# Fitting a minibinder to a response regulator from Euzebya

Oily side chains and exposed backbone make conflicting demands on a binder. The first favor a close nonpolar cover, while the second needs hydrogen-bonding partners to replace the water it loses. This site, on a putative two-component system response regulator from Euzebya, presented both, with charged residues alongside.

The target sequence, which may be just one domain of the protein: MTAIAPRRTRPSHDRTPSAAIRVAVTDTPVAIRRQLEECVGRMDGIALVDQRATTSPGGADLVILDVDARDEQLSRLRALSRTTRVVALVDPHAPGVVVRAVHAGAVGCLARGRVDADELVRAVHEVVAGGSWVSPSVAPTLLELIRTGVPDTVEPARPDSMTDREAEILSLIARGMSNTAIAGLLVISEKTVKNHINRAYAKLGVESREQAIATWTGAVPDEVAVAA

The starting 77-residue minibinder: SPRKEEAMRSIRRVLRRPKDLGPSTIRKLKRYVARVEGLSDESVSTILEAADHLETFPLSVTRRRMLANIILNELEK

Here is the predicted structure of the unmutated complex.
């Protein structure tokens, strides 16, 4: 009687004894990638898999992906995070990138710049066990971003013409951030923030910040409470 | 003390499975951290801020997991 093997595309099932935690490192500068791969390759119970495994669901249990400010890296992260756990390698001093990585679906953040083998081992095990990992140097940035009201996960229904940046800025407005605070968070000028806001308002068909917040969040005006 | 260590093990278990992280665990954590010697003022501040975020904001599972890990990392220093 042959053993019934679970489908190999589903990493949640028990695997053969050679099914160590499979880690892929992709979209990462060569020097950093080699450092990470060297650390992972020496670890018991963790196996490196080719980055081509990231093109298939279940090809890796965890993907480490370097994230910078470019939209193509964030689109790559968003696509991968639909089917696997992605830990973003981020500059801890670039808070806008950290926010966008988390919003795109990263389940953890590692500080770019120096590979710490002990931290990497802990991060892999925590994430695969269903938790997360936030490098200590990234933690202050994440706490500040949550305090300032950066949107979490669900994007509201939006016009097809609304860009990702416009939607992002509207969500920050809805959480009460000033244009100055938004500009600092996203590492852009206040003039650029205002331009995005004007385009977003036009696309929503609103004329004021209050109208924009109500439309974007789906809030019901207080007129219902008065009528009751 | 053995009671303190048991409480800490329970808190750590839930922090590793943050979908089960509820208000009672967060209150226990806050009480524990307020009485713990050996944590730096910075670690206590970080833990309490992360705990307050968990209580205050309606966060996605992902952000709850991240805050829980921030707390764990400070506790294990």
């Amino acid at each position: 009687m042959t053993a019934i093997a679970p489908r190999r595309t589903r990493p949640s099932h028990d695997r053969t004894p050679s099914a160590a935690i499979r880690v892929a490192v992709t979209d990462t500068p060569v020097a950093i990638r080699r450092q990470l791969e060297e650390c992972v390759g020496r670890m018991d119970g963790i196996a490196l898999v080719d980055q081509r495994a990231t093109t298939s669901p279940g090809g890796a249990d965890l993907v480490i992906l370097d994230v910078d400010a470019r939209d193509e890296q964030l689109s790559r992260l968003r696509a991968l995070s639909r089917t696997t756990r992605v830990v973003a390698l981020v500059d801890p001093h670039a808070p806008g990138v950290v926010v966008r990585a988390v919003h795109a679906g990263a389940v953890g953040c590692l500080a770019r710049g120096r590979v710490d083998a002990d931290e990497l081992v802990r991060a892999v095990h925590e994430v695969v066990a269903g938790g997360s990992w936030v490098s200590p140097s990234v933690a202050p940035t994440l706490l500040e971003l949550i305090r300032t009201g950066v949107p979490d996960t669900v994007e509201p229904a939006r016009p097809d013409s609304m860009t990702d940046r416009e939607a992002e800025i509207l969500s920050l407005i809805a959480r009460g951030m000033s244009n100055t605070a938004i500009a600092g968070l996203l590492v852009i000028s206040e003039k650029t923030v205002k331009n995005h806001i004007n385009r977003a308002y036009a696309k929503l068909g609103v004329e004021s910040r209050e109208q924009a917040i109500a439309t974007w969040t789906g809030a019901v005006p207080d007129e219902v409470a008065v009528a009751a | 003390s053995p009671r303190k260590e048991e409480a800490m093990r329970s808190i750590r278990r839930v922090l590793r499975r943050p979908k089960d992280l509820g208000p009672s665990t967060i209150r226990k954590l806050k009480r524990y951290v307020a009485r713990v010697e050996g944590l730096s003022d910075e670690s206590v501040s970080t833990i309490l801020e992360a705990a307050d975020h968990l209580e205050t904001f309606p966060l996605s599972v992902t952000r709850r997991r991240m805050l829980a890990n921030i707390i764990l990392n400070e506790l294990e220093k």

Nothing was measured in the lab; every structure and outcome here was predicted by a computational model.

At the start, the binder's helix 4 lay across the target's hydrophobic patch and a loop containing Ser132, Trp133 and Val134. Helix 3 met the target helix bearing Leu143, Ile146 and Arg147. In each round, a script made one or two swaps in the parent sequence, meaning the best binder so far, and the variant was compared with that parent.

## Helix 4 and its neighbor, helix 3

In round 1, Asn69→Lys probably impaired binding severely. The binder's Asn69, on helix 4, had hydrogen-bonded to the backbone of the target's Ser132 and Val134 while resting against Trp133. With lysine, the model could not place the binder reliably. A short amide can both donate and accept hydrogen bonds, a role that a long, charged donor presumably could not fill.

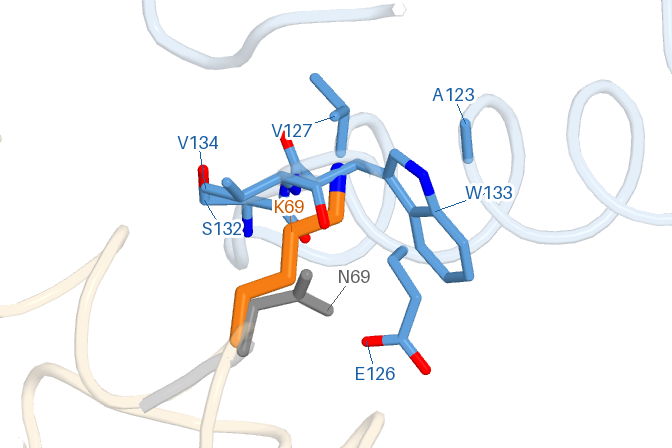
Asn69→Lys overlaid on the parent's pose near the target's Ser132, Trp133 and Val134, with the old side chain gray, the new one orange and target residues blue. Throughout, dashed lines are the polar contacts of just the one model drawn; the text follows the consensus of the predictions, so the two can differ.

For the binder carrying Leu67→Ala in round 2, predicted association was strongly disfavored relative to the parent. This helix 4 leucine had leaned on the target's Ile146, and the variant had no dependable pose. A lone methyl group may have been too little to fill the space or support the binder's own fold.

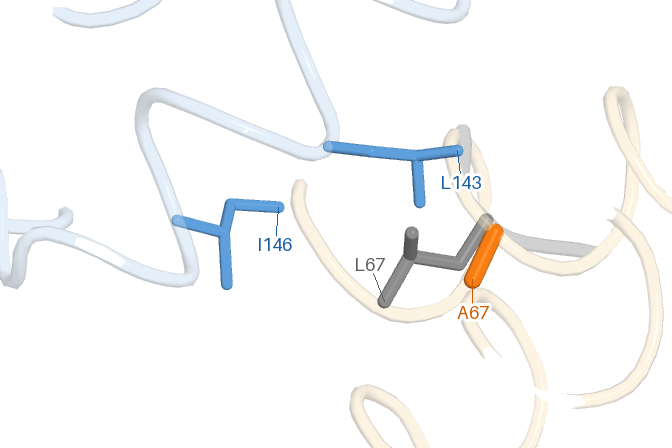
Leu67→Ala overlaid on the parent's pose beside the target's Leu143 and Ile146.

With Glu49→Phe in round 3, the binder was expected to bind far more loosely. The glutamate, on helix 3, had touched the target's Leu143 and formed a salt bridge with Arg147. No convincing complex emerged after the swap, perhaps because a bulky, uncharged ring suited this partly polar edge poorly.

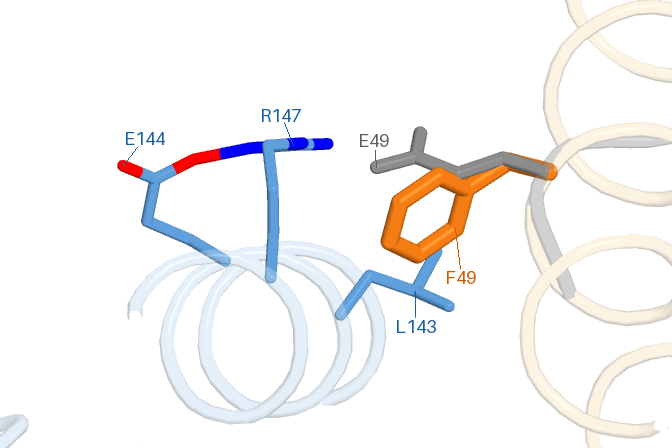
Glu49→Phe overlaid on the parent's pose near the target's Leu143, Glu144 and Arg147.

Round 4 tried Arg63→Lys, and the modelled variant associated much more readily than the parent. The arginine, on helix 4, had only grazed the target's Val102 and residues 150 to 152. Lysine settled against Val102 as the binder shifted. It kept the positive charge but shed the broad guanidinium group, which may have let its hydrocarbon stem fit the valine better. This variant became the parent sequence.

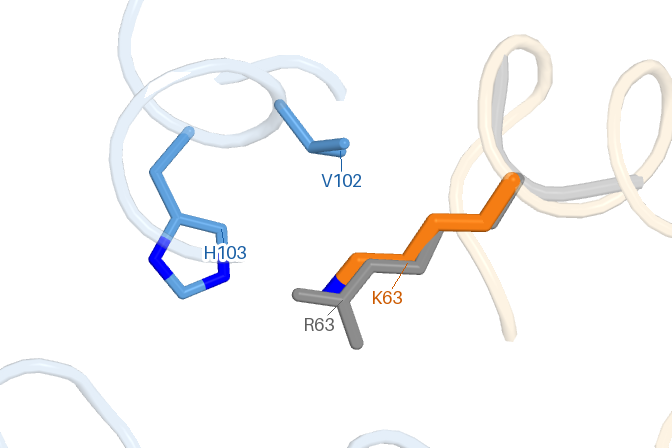
Arg63→Lys near the target's Val102 and His103, with the old binder overlaid on the new pose.

## The loop leading into helix 4

Judged against the parent, the predicted hold of round 5's Pro58→Asn variant was neither firmer nor looser. The loop proline had touched the target's Gln211, whereas asparagine found no lasting partner in a shifted pose. That peripheral contact seemed dispensable, and the parent stayed.

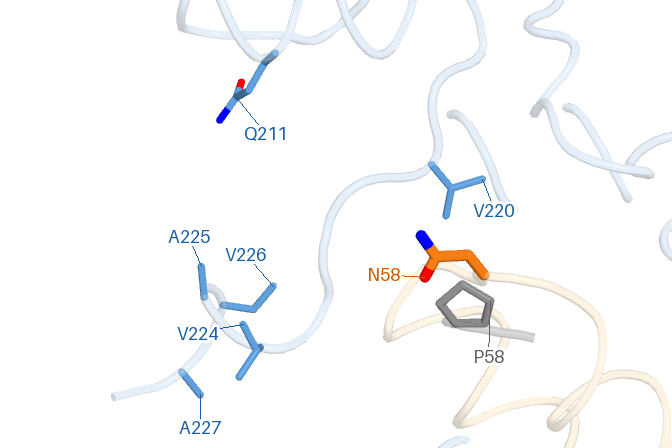
Pro58→Asn with the target's Gln211, Val220 and Val224 to Ala227.

With Phe57→Lys and Ser60→Thr included in round 6, the binder was expected to track the parent closely. The phenylalanine had covered the target's Ile146 and Arg147, while lysine hydrogen-bonded to the Arg147 backbone. Position 60 traded a faint touch on the target's Gln211 for contact with Asp152.

As the pose moved, the binder's Lys63 reached the target's Ile146 and formed a salt bridge with Asp152, but the binder's His53 lost its packing and backbone hydrogen bond with the target's Leu143. Gains and losses may have cancelled, and neither swap was kept.

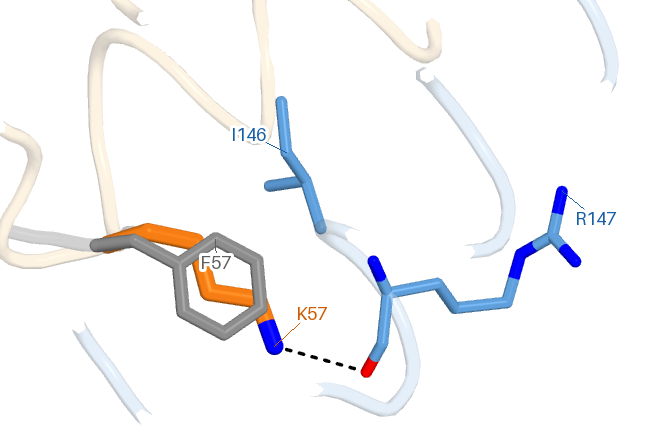
Phe57→Lys beside the target's Ile146 and Arg147.

## The middle of helix 4

In round 7, Met66→Phe probably weakened binding a great deal. The methionine had nestled among the target's Val102, Val107, Gly108, Val134 and Leu142, and its replacement left no trustworthy pose. Both side chains are hydrophobic, so shape was the likely problem: methionine can bend into a hollow that a rigid ring cannot.

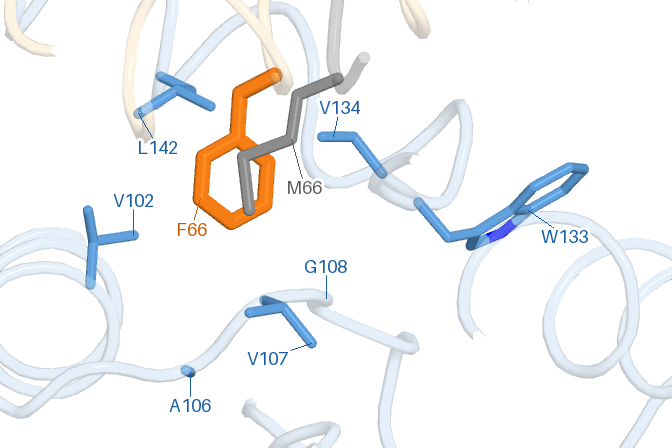
Met66→Phe among the target's Val102, Val107, Gly108, Val134 and Leu142.

For round 8's binder, carrying Phe57→Leu and Asn69→Val, computed association was heavily disfavored. In a shifted pose, Leu57 kept the target's Ile146 but lost Arg147, and the binder's Lys63 also reached Ile146. Val69 sat against the target's Ser132, Trp133 and Val134 but could not hydrogen-bond to their backbone. Covering those polar groups without partnering them was a plausible cost, though the two swaps could not be separated.

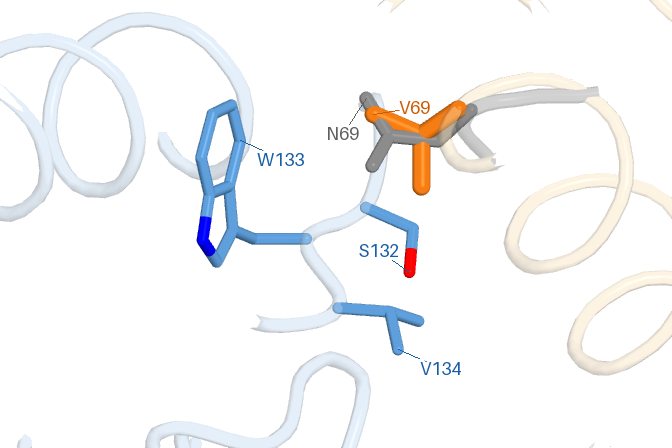
Asn69→Val near the target's Ser132, Trp133 and Val134, with the old binder overlaid on the new pose.

Once Asn69→Asp was introduced in round 9, the binder was predicted to bind much more loosely. The model found no reliable arrangement to replace the asparagine's bonds to the target's Ser132 and Val134. Aspartate has nearly the same shape but cannot donate a hydrogen bond, and it brings a negative charge near the target's Glu126. Like the lysine and valine variants, it pointed to a need for the neutral amide.

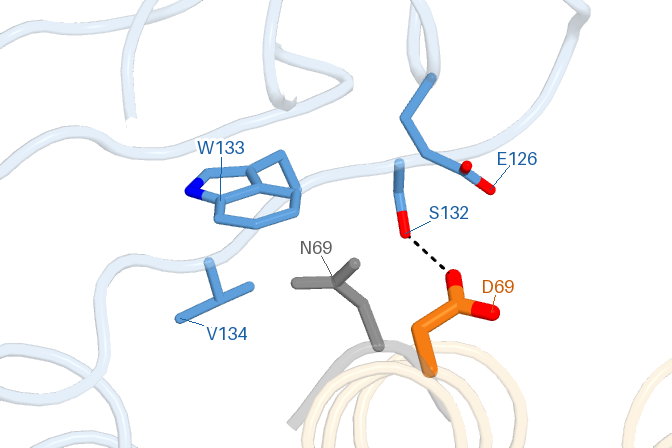
Asn69→Asp with the target's Glu126, Ser132, Trp133 and Val134.

## Around the loop and across to helix 2

Round 10 combined Glu55→Ile and Leu59→Ile, and the modelled variant associated less readily than the parent. Position 55, on helix 3, had no stable target contact either way. Position 59, in the loop, went from brushing the target's Ile146 and Gln211 to brushing Thr215. The damage may have been indirect, since the shifted binder lost His53's hold on the target's Leu143 and Phe57's on Ile146.

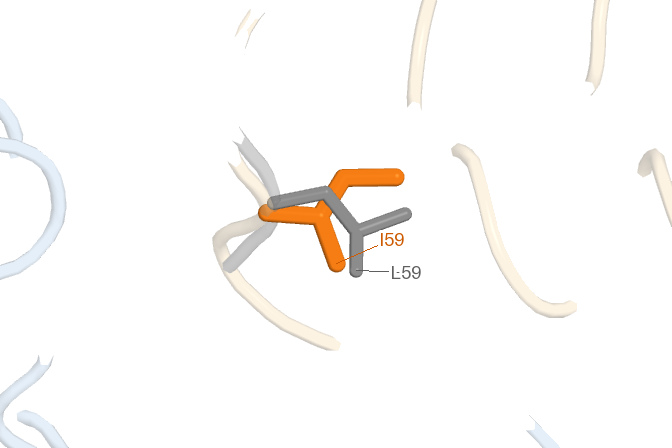
Leu59→Ile, with the old binder overlaid on the new pose and no target residue close enough to draw.

The Pro58→Ser and Leu67→Val variant of round 11 had a predicted grip about equal to the parent's. Serine gave up the proline's contact with the target's Gln211, and Val67 met the target's Leu143 instead of Ile146. The pose moved, and the binder's His53 slipped off the target's Arg147. Set beside the alanine result, this suggested that position 67 could shrink somewhat if it kept a branched hydrophobic group. The parent was retained.

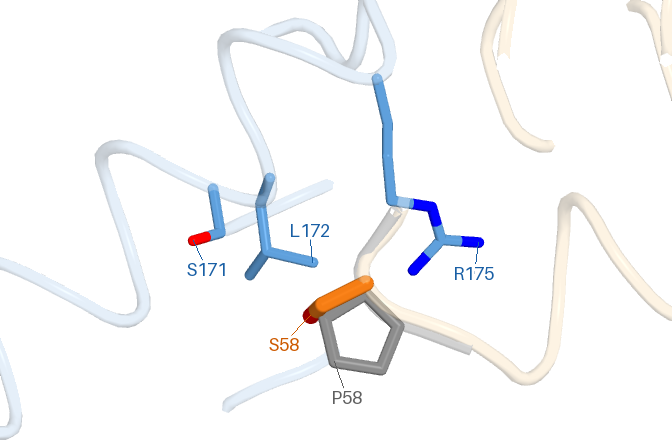
Pro58→Ser near the target's Ser171, Leu172 and Arg175, with the old binder overlaid on the new pose.

With Ile26→Arg and Ser60→Thr in round 12, the binder was expected to outbind the parent. Position 26, on helix 2, had no steady target contact before or after, and position 60 lost its faint touch on the target's Gln211. The pose shifted, however, and the target's Glu126 changed partners. It lost its salt bridge to the binder's Arg16, on helix 1, and gained a hydrogen bond from Thr25 and a salt bridge from Lys28, both on helix 2. That rearrangement may explain the gain, though neither swap could be credited alone. Both entered the parent sequence.

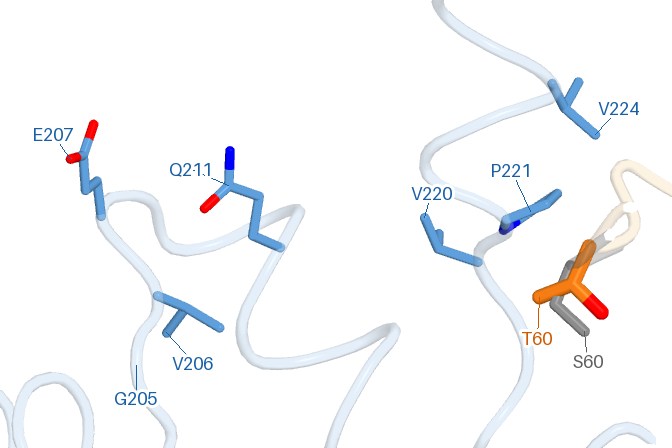
Ser60→Thr with the target's Gly205 to Glu207, Gln211, Val220, Pro221 and Val224.

## The contacts around the target's Leu143

In round 13, Asn69→Asp with Ile70→Ser probably impaired binding greatly. The asparagine had bonded to the target's loop backbone, and its helix 4 neighbor Ile70 had filled the space between the target's Val134, Ala139 and Leu143. The variant could not be placed with confidence. A small polar serine seemed ill-suited to that oily surface, but Asn69→Asp had been very damaging alone, so serine's share remained unknown.

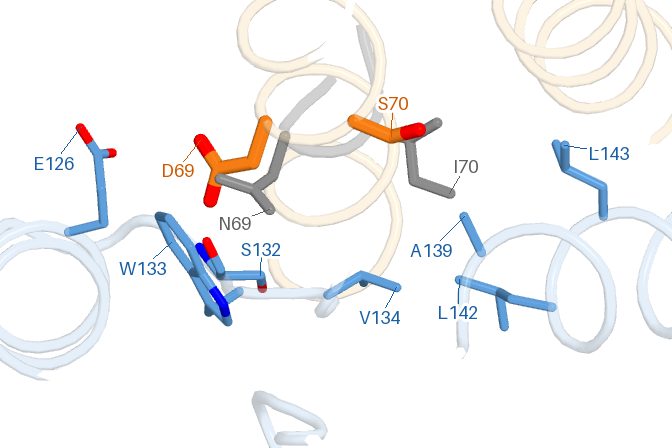
Asn69→Asp and Ile70→Ser overlaid on the parent's pose near the target's Ser132 to Val134, Ala139 and Leu143.

For the binder carrying Glu49→Asp and Leu72→Phe in round 14, modelled association fell far below the parent's. In this parent, Glu49 lay against the target's Leu143 without the earlier salt bridge, and the shorter aspartate scarcely reached it. On helix 4, Leu72 had grazed the target's Glu126, while phenylalanine made no lasting contact. The binder moved, Thr25 and Lys28 lost their bonds to the target's Glu126, and His53 lost its packing against the target's Leu143. Either swap could have driven these losses.

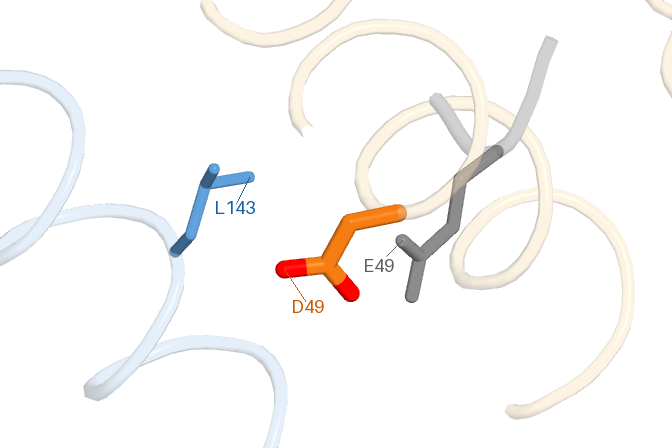
Glu49→Asp beside the target's Leu143, with the old binder overlaid on the new pose.

## The binder's loops and helix 3

When Pro58→Asn was made in the current parent in round 15, the binder was predicted to bind much as before. Neither residue had a steady target partner, and the binder's neighboring Leu59 lost contact with the target's Ile146 at no evident cost. The swap was not kept.

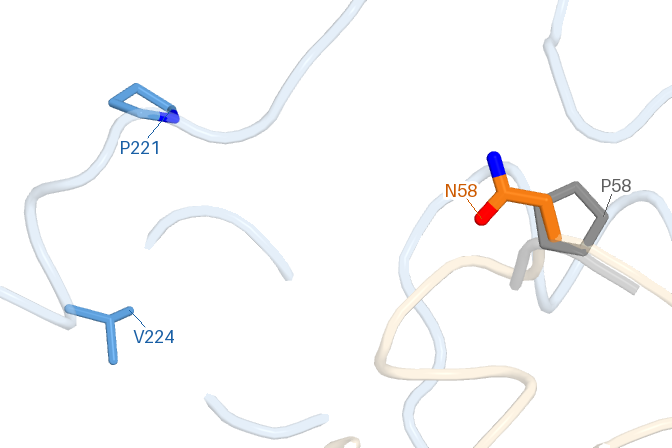
Pro58→Asn with the target's Pro221 and Val224.

Round 16 brought Pro18→Phe, and the computed variant associated more readily than the parent. Neither side chain at this loop position engaged the target consistently, so the contacts did not explain the gain. Replacing proline might have changed how the loop arranged the nearby helices. The swap joined the parent sequence.

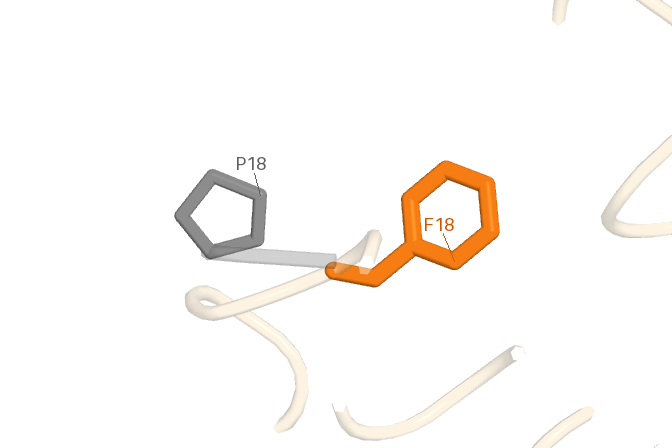
Pro18→Phe, with the old binder overlaid on the new pose and no target residue within drawing range.

Against that parent, the predicted hold of round 17's His53→Ile variant was essentially unchanged. Isoleucine kept this helix 3 position's contacts with the target's Leu143, Ile146 and Arg147, but lost the hydrogen bond to the Leu143 backbone. The binder's Glu49 regained its salt bridge to the target's Arg147, while Phe57 left the target's Ile146. The histidine's hydrogen bond thus appeared replaceable, and the parent stayed.

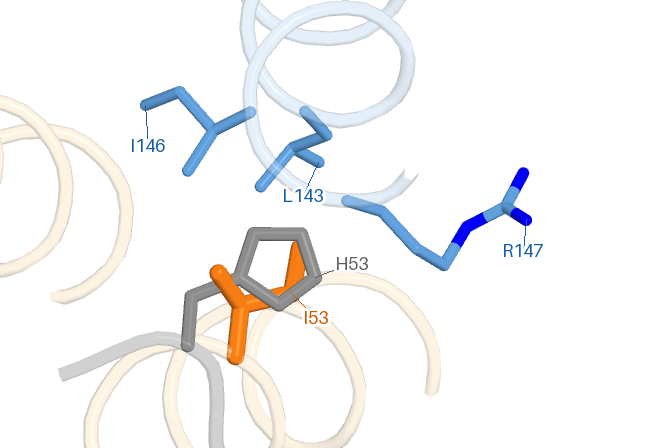
His53→Ile against the target's Leu143, Ile146 and Arg147.

## What this target wants from a binder

The best design came from round 16 and carried Pro18→Phe, Ile26→Arg, Ser60→Thr and Arg63→Lys. It had a confidently modelled interface and was predicted to bind far better than the starting binder.

Its sequence: SPRKEEAMRSIRRVLRRFKDLGPSTRRKLKRYVARVEGLSDESVSTILEAADHLETFPLTVTKRRMLANIILNELEK

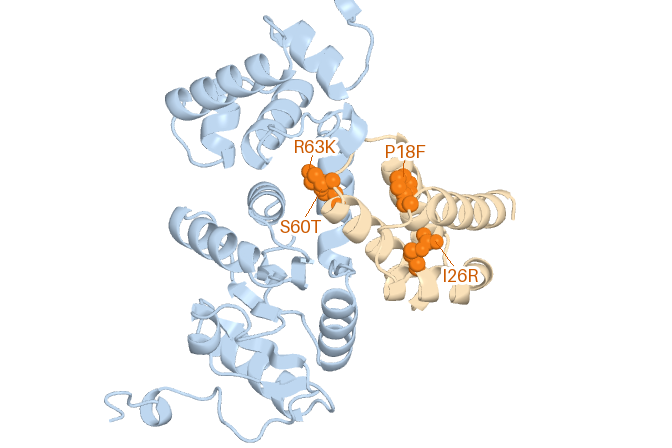
The final complex, with the target pale blue, the binder pale orange and the side chains that differ from the start as orange spheres.

The predictions favor an interface built on helix 4. It needs a flexible methionine at binder position 66 for the hydrophobic hollow, and a neutral asparagine at 69 for the backbone of the target's Ser132 and Val134. They also favor lysine over arginine at 63, against the target's Val102, and leucine or possibly valine at 67. The binder's Ile70 added hydrophobic cover, while Arg65 and Asn73 bonded to the backbone of the target's Gly130 and Val134, although none of these was tested alone.

Around that core, the predictions favor keeping the binder's Glu49 and a histidine or isoleucine at 53 against the target's Leu143. In the best design, the binder's Phe57 and Leu59 covered the target's Ile146, and Ser24, Thr25 and Lys28 offered polar partners to the target's Glu126. Binder position 58 tolerated small polar replacements, and the gains involving 18, 26 and 60 came without steady contacts of their own.

The changes to avoid, on these predictions, are a rigid ring at binder position 49 or 66, trimming 67 to alanine, and above all giving up the amide at 69.